Fitting a minibinder to a bacterial ATP-binding protein

This site poses a problem of mixed chemistry. The target, a bacterial ATP-binding protein or one domain of it, presents helices rich in leucine and isoleucine, interspersed with arginines and polar groups. A binder has to cover the greasy parts without stranding the polar ones. Nothing here has been assayed, so all structures and effects on binding are model predictions.

The target sequence is FNLSRYLRYNIELKDDEQIDIKRELYQIKDYIAIEQARFGDKLTVIYDIDDDVSCVIPSLLIKPLVENAIVHGIQPCKGKGVVTIGINECGNRVRISVRDTGNGIDPAVVARVEADEMPGNKIGLLNVHHRVKLLYGEGLHIRNLTPGTEIAFYVPNNSTPQALTESLLS

The starting binder, 72 residues in three helices, is SEEERRWARFVRLLYQMIDLVDRGLRPEDRRRFKELADEAAEVKDELKRLGNLHAVFVYNNQMTAIYRYFNQ

Backbone model:
Amino acid sequence: FNLSRYLRYNIELKDDEQIDIKRELYQIKDYIAIEQARFGDKLTVIYDIDDDVSCVIPSLLIKPLVENAIVHGIQPCKGKGVVTIGINECGNRVRISVRDTGNGIDPAVVARVEADEMPGNKIGLLNVHHRVKLLYGEGLHIRNLTPGTEIAFYVPNNSTPQALTESLLS
Amino acid sequence: SEEERRWARFVRLLYQMIDLVDRGLRPEDRRRFKELADEAAEVKDELKRLGNLHAVFVYNNQMTAIYRYFNQ
């Protein structure tokens, strides 16, 4: 890892649409309301969101993960399913996660993500993985659960700059 | 424009911080690094008030990467 090269690259990134994470949550809740009307009691969504988390992220990072959980995790399953959306402080980073109780993710899809395969024409897991990896240095973390799938990634915590300067001057 | 001038100053501050990082962020440079980081934070906040959220994104990524590297 070449820190100097990364820092210079980060300054040169083009301006993309950046939003407060609460703004994307608002859009996700609208999407979920539509899916709740479609699936009724078959779909339960849990929000595990720390109260004071504030960060700015590129748009369309979280919603595709939620869509993936519903369309590929819950919809194919017989019976009821749960999707849990987590936004939690994790040391000097914020962990963003989407977990479902579905049938688990296709290992071939996991292999494509781990191989950094180029995304297709539409927004999907490969696209999100590539964007997150480009912006933050590591892509999606995908785990098959028993049952279901968890997909997570990390973004900077707003408190990290203050913690750094305090650490350096101790 | 006002935003362009503040962005240029923001970028200059970030490059000055990188110069100190390239030297290994030596103890004798840490007071200067903090001064630069604090000034960059002020300019970032001014850019945010002008509607530039990209400045917030860049600043947080810079500081997180530096923090992780030196506090492994």

Binder helices 1 and 3 flank the target's N-terminal helix, while helix 2 meets its C-terminal helix. Each variant is compared with the incumbent, the best design so far.

The first swap is Y69H, and predicted binding holds. Binder residue 69, in helix 3, rests against target L3 with either ring, which may be why little changes. Binder H54 also picks up a hydrogen bond to target Q18, but the starting design stays.

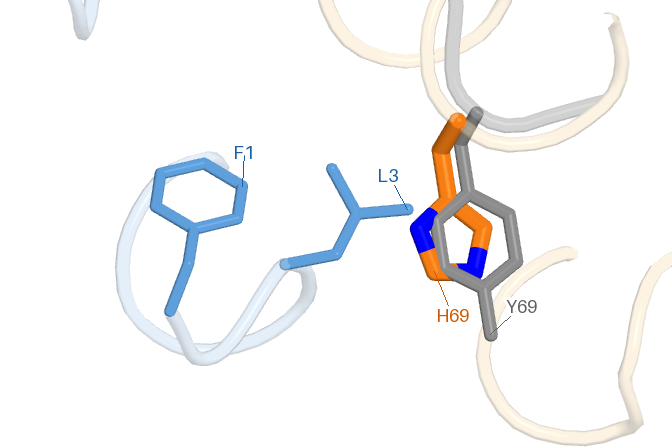
Y69H near target F1 and L3, with the old side chain gray, the new one orange and target residues blue. The close-ups each come from a single predicted structure, whose polar contacts are dashed; only those that persist from model to model count as bonds in the text.

All told, the A37E variant is predicted to bind no differently. In helix 2, the alanine only grazes target T165, and the glutamate finds no lasting partner. The pose shifts and sheds contacts with target Q18, V56 and L168, at no evident cost. The swap is not kept.

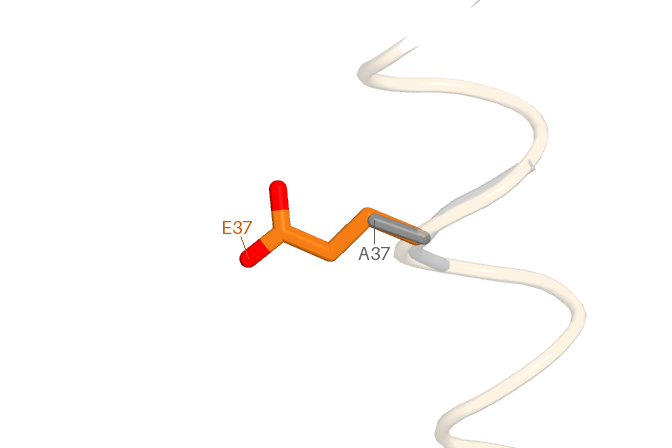
A37E, with the old binder laid onto the new pose and no target residue close enough to draw.

According to the prediction, D22W+F33V makes the binder worse at holding the target, and the model cannot place it reliably. In helix 1, D22 hydrogen-bonds to target S4 and forms a salt bridge with target R8, while F33 in helix 2 covers target L168. Tryptophan has no charge and valine has less reach, so either could be responsible.

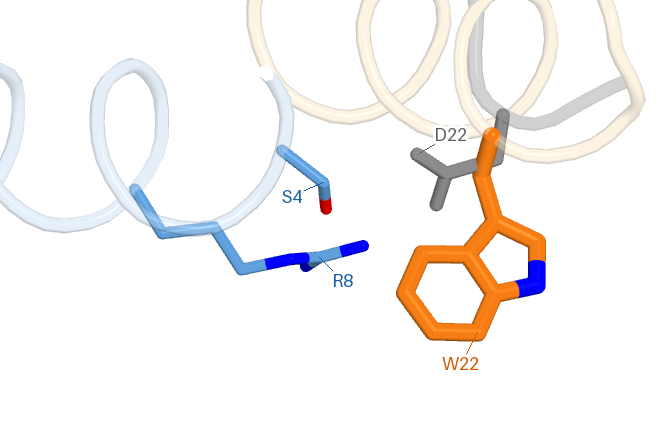
D22W beside target S4 and R8, overlaid on the incumbent's pose.

V58Y+M63N is worth a look, because it impairs predicted binding and leaves the pose uncertain. Both sites are in helix 3, where the backbone of V58 hydrogen-bonds to target N10 and M63 lies against target P161. Tyrosine may crowd the first site, or asparagine may be too polar for the second.

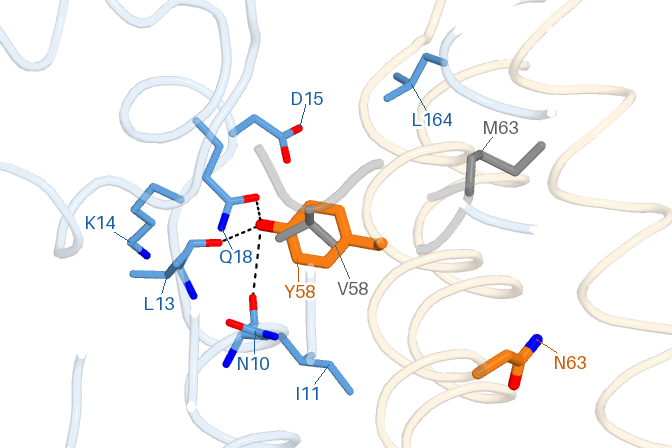
V58Y+M63N, with target residues including N10, I11 and L164.

V21F+Y69V is likely detrimental relative to the incumbent, and yields no dependable pose. Binder V21 in helix 1 and Y69 in helix 3 both touch target L3. Enlarging one and shrinking the other may spoil the fit around that leucine, though their effects cannot be separated.

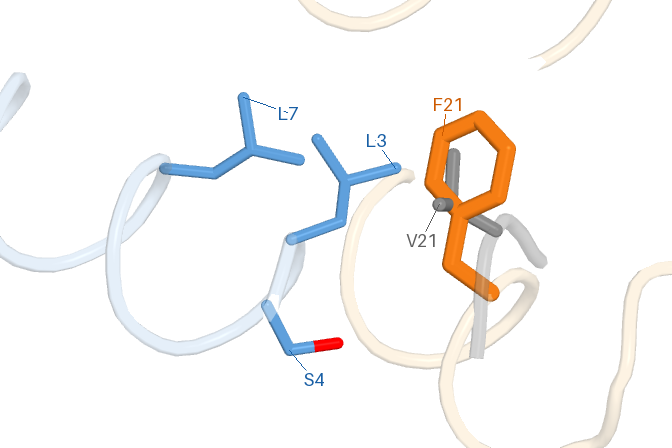
V21F near target L3, S4 and L7.

With H54R+N71I, both in helix 3, predicted binding improves. Histidine 54 hydrogen-bonds to the backbone of target L13, and arginine, longer and richer in donors, also reaches that of target I11. At binder position 71, an asparagine skimming target S167 becomes an isoleucine nestled against it and target L164. Binder Y15 adds a hydrogen bond to target E12. Either swap could supply the gain, and both enter the new incumbent.

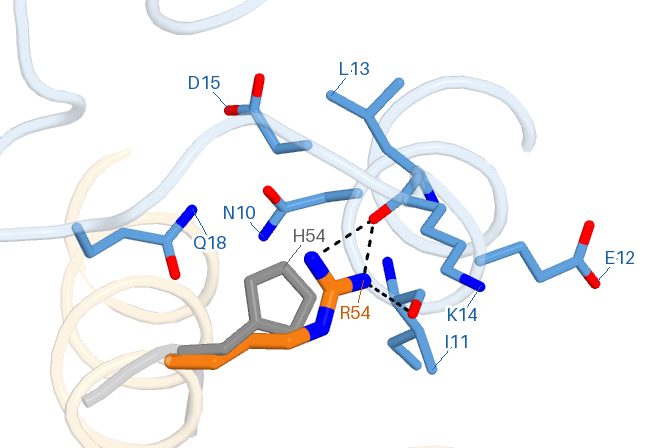
H54R beside the target stretch from N10 to D15, plus Q18.

The N61V variant is expected to bind more strongly. This helix 3 asparagine hydrogen-bonds to target N10 and touches target Y136. Valine gives up the bond, stays near both and adds target Y6. Binder V58 also loses its bond to N10, while binder I18 and Q62 gain contact with target S4 and I11, respectively. A compact nonpolar group may suit these aromatic neighbors better than an amide. N61V is carried forward.

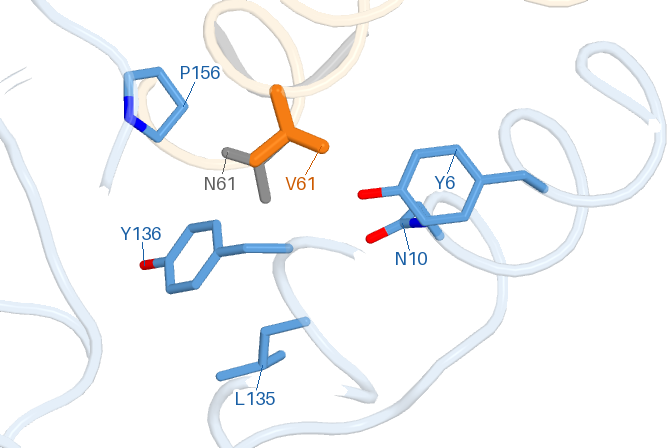
N61V among target Y6, N10, L135, Y136 and P156.

In the model, D19Y makes the binder far worse at holding the target, with no trustworthy pose. The helix 1 aspartate forms a salt bridge with target R8, which neutral tyrosine cannot do. As this is a lone swap, the charge pair probably matters, although the ring's bulk could contribute.

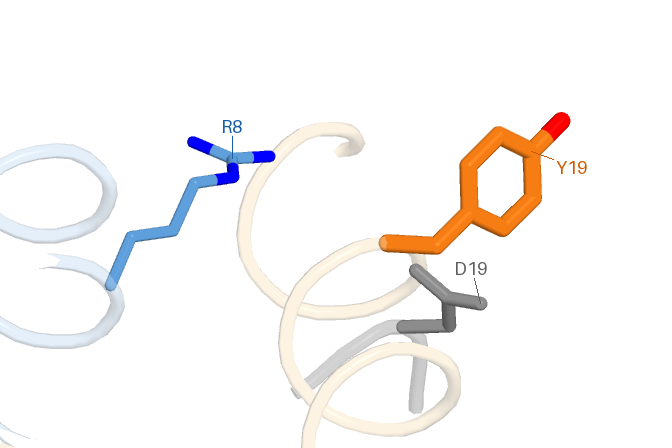
D19Y next to target R8.

M63W severely impairs predicted binding, and the binder's placement becomes unclear. The methionine sits against target P161 and L164. Tryptophan is hydrophobic too, so the likelier trouble is shape: a flexible chain can settle where a broad, rigid ring cannot.

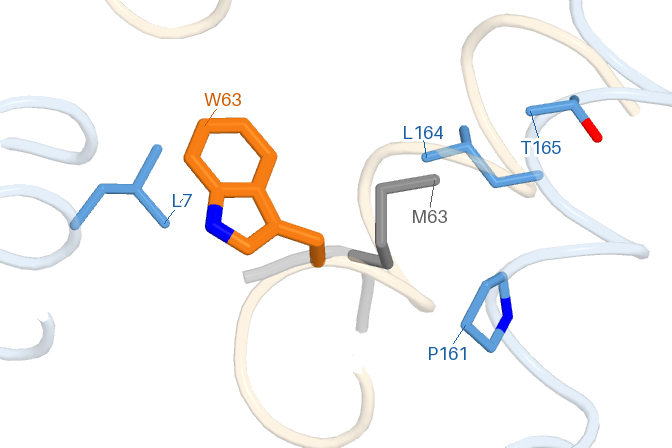
M63W near target L7, P161, L164 and T165, overlaid on the incumbent's pose.

R54M is likely very detrimental, with no convincing complex modelled. The arginine hydrogen-bonds to the backbone of target I11 and L13 and lies along target Q18. Methionine keeps much of the length but has no charge or side-chain donor. Since the original histidine also bonds to that backbone, hydrogen bonding looks like this position's job.

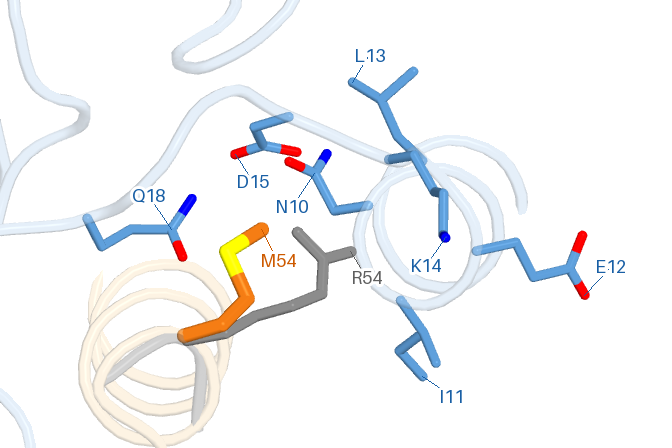
R54M near target I11, L13 and Q18, overlaid on the incumbent's pose.

For K34F, predicted binding worsens. This helix 2 residue touches target T165 and L169 as either lysine or phenylalanine, so the contacts do not explain the loss. The lysine stays.

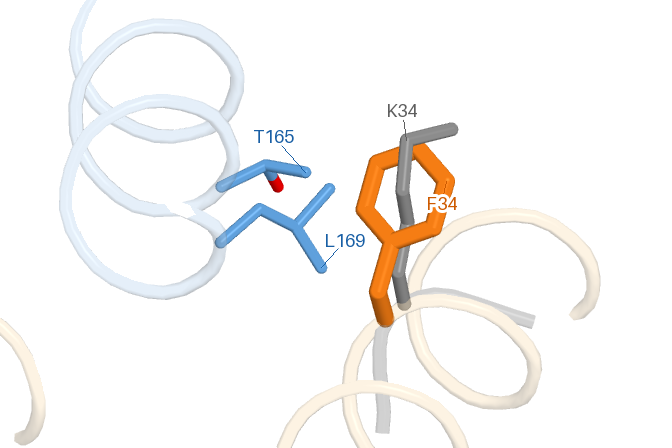
K34F beside target T165 and L169.

The T64Y variant is predicted to bind much more strongly. In helix 3, the threonine touches target P156 and T160. Tyrosine keeps both, extends to target Y136 and R93, and hydrogen-bonds to that arginine. Elsewhere, binder R68 no longer sits close to the like charge of R93, and binder R30 gains a hydrogen bond to the backbone of target L168, though binder F57 and V61 lose some contact with target tyrosines. The ring plausibly fills spare room while its hydroxyl serves the arginine. This becomes the incumbent.

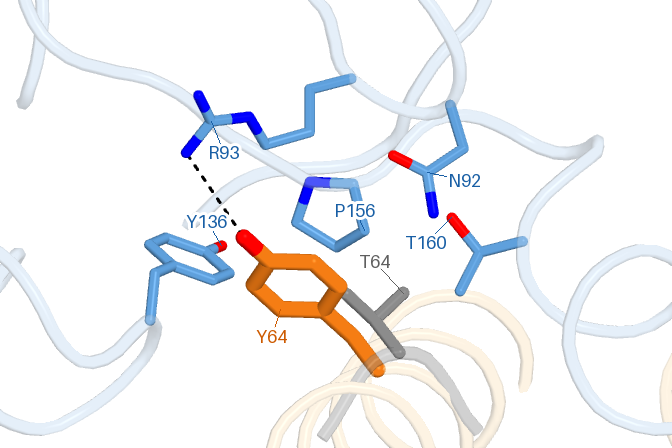
T64Y among target N92, R93, Y136, P156 and T160.

By the prediction, Y15I+R54E leaves the binder far worse at holding the target, its pose unresolved. In helix 1, Y15 lies across target R8 and I11 and hydrogen-bonds to target E12, a bond isoleucine cannot make. Glutamate at binder position 54 cannot donate to the backbone of target L13. That fits the methionine result, but either swap may be costly.

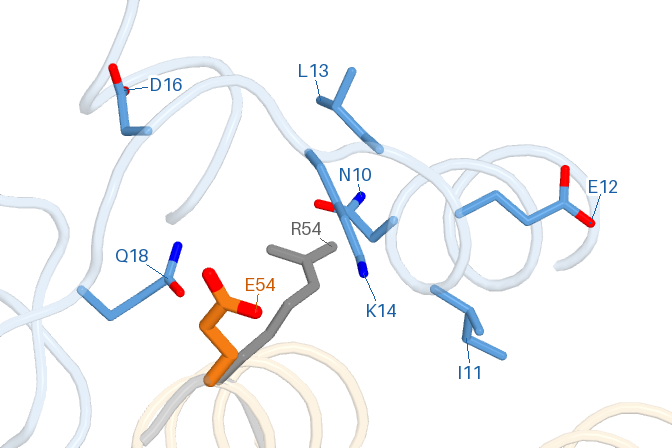
R54E near target E12, L13, K14 and Q18, overlaid on the incumbent's pose.

L25A+V61L sharply impairs modelled binding. Binder L25, in the loop after helix 1, touches target L168, and alanine loses that hold. Valine 61 by now only brushes its target neighbors, whereas leucine presses against target N10 and L134. Contacts also vanish from binder V21 to target L7, from R30 to target L168 and from F33 to target L164. The grip on the C-terminal helix seems to loosen, but neither swap can be singled out.

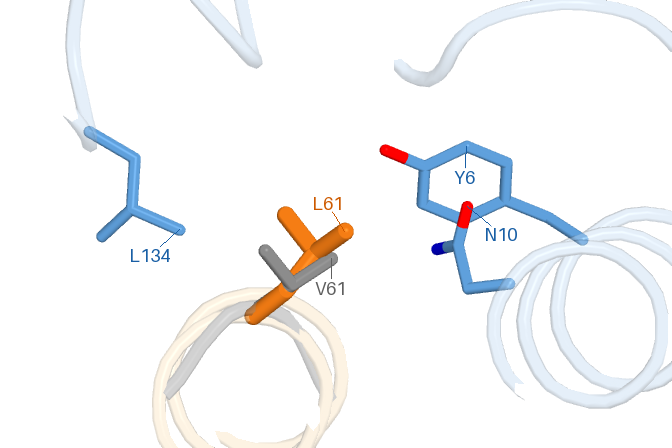
V61L near target Y6, N10 and L134, with the old binder laid onto the new pose.

F57Y+Y59W, both in helix 3, is likely very detrimental. Binder residue 57 keeps target Q18 and P58 but trades target V56 and L135 for Y136, while residue 59 touches target P161 either way. Binder V61 regains target Y6, and binder Q62 bonds to target N10. The added hydroxyl may disfavor a greasy patch, but the contacts do not clearly explain so large a drop.

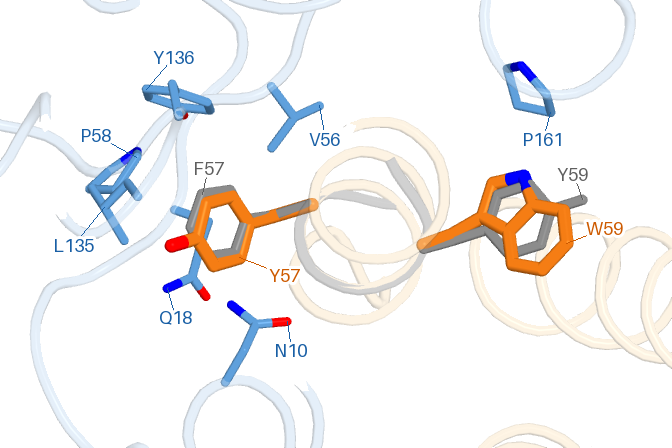
F57Y+Y59W with target residues including Q18, V56, P58, L135, Y136 and P161.

The best design overall carries H54R+N61V+T64Y+N71I. It is predicted to bind far better than the start, with a confidently modelled interface.

Its sequence is SEEERRWARFVRLLYQMIDLVDRGLRPEDRRRFKELADEAAEVKDELKRLGNLRAVFVYNVQMYAIYRYFIQ

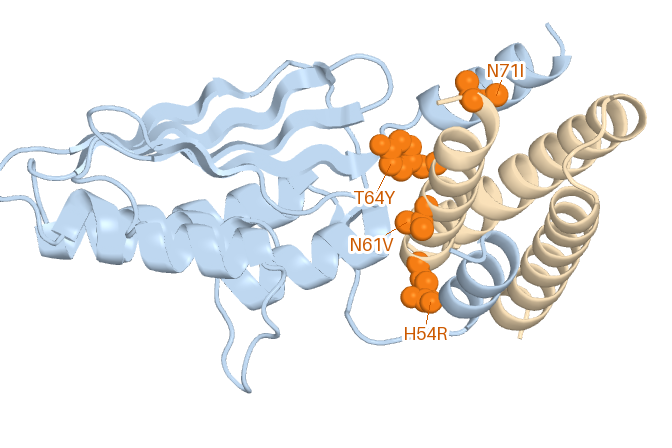
The final complex, with the target pale blue, the binder pale orange and the changed side chains as orange spheres.

For this target, the predictions favor nonpolar cover over L3, L7, I11, L164 and L168, with polar partners at specific spots. On the binder, the clearest cases are aspartate at 19 facing target R8, a donor such as arginine at 54 for the backbone around target L13, compact valine at 61, flexible methionine at 63 and tyrosine at 64 reaching target R93. Y15, V21, D22, L25, F33, F57 and I71 also carry the modelled interface, but they change only in pairs, so their individual importance is less certain. Positions 37 and 69 tolerate glutamate and histidine, respectively. The predictions argue against removing the polar anchors or adding rings indiscriminately: an aromatic swap helps at 64, where it gains new partners, but hurts at 19, 34 and 63.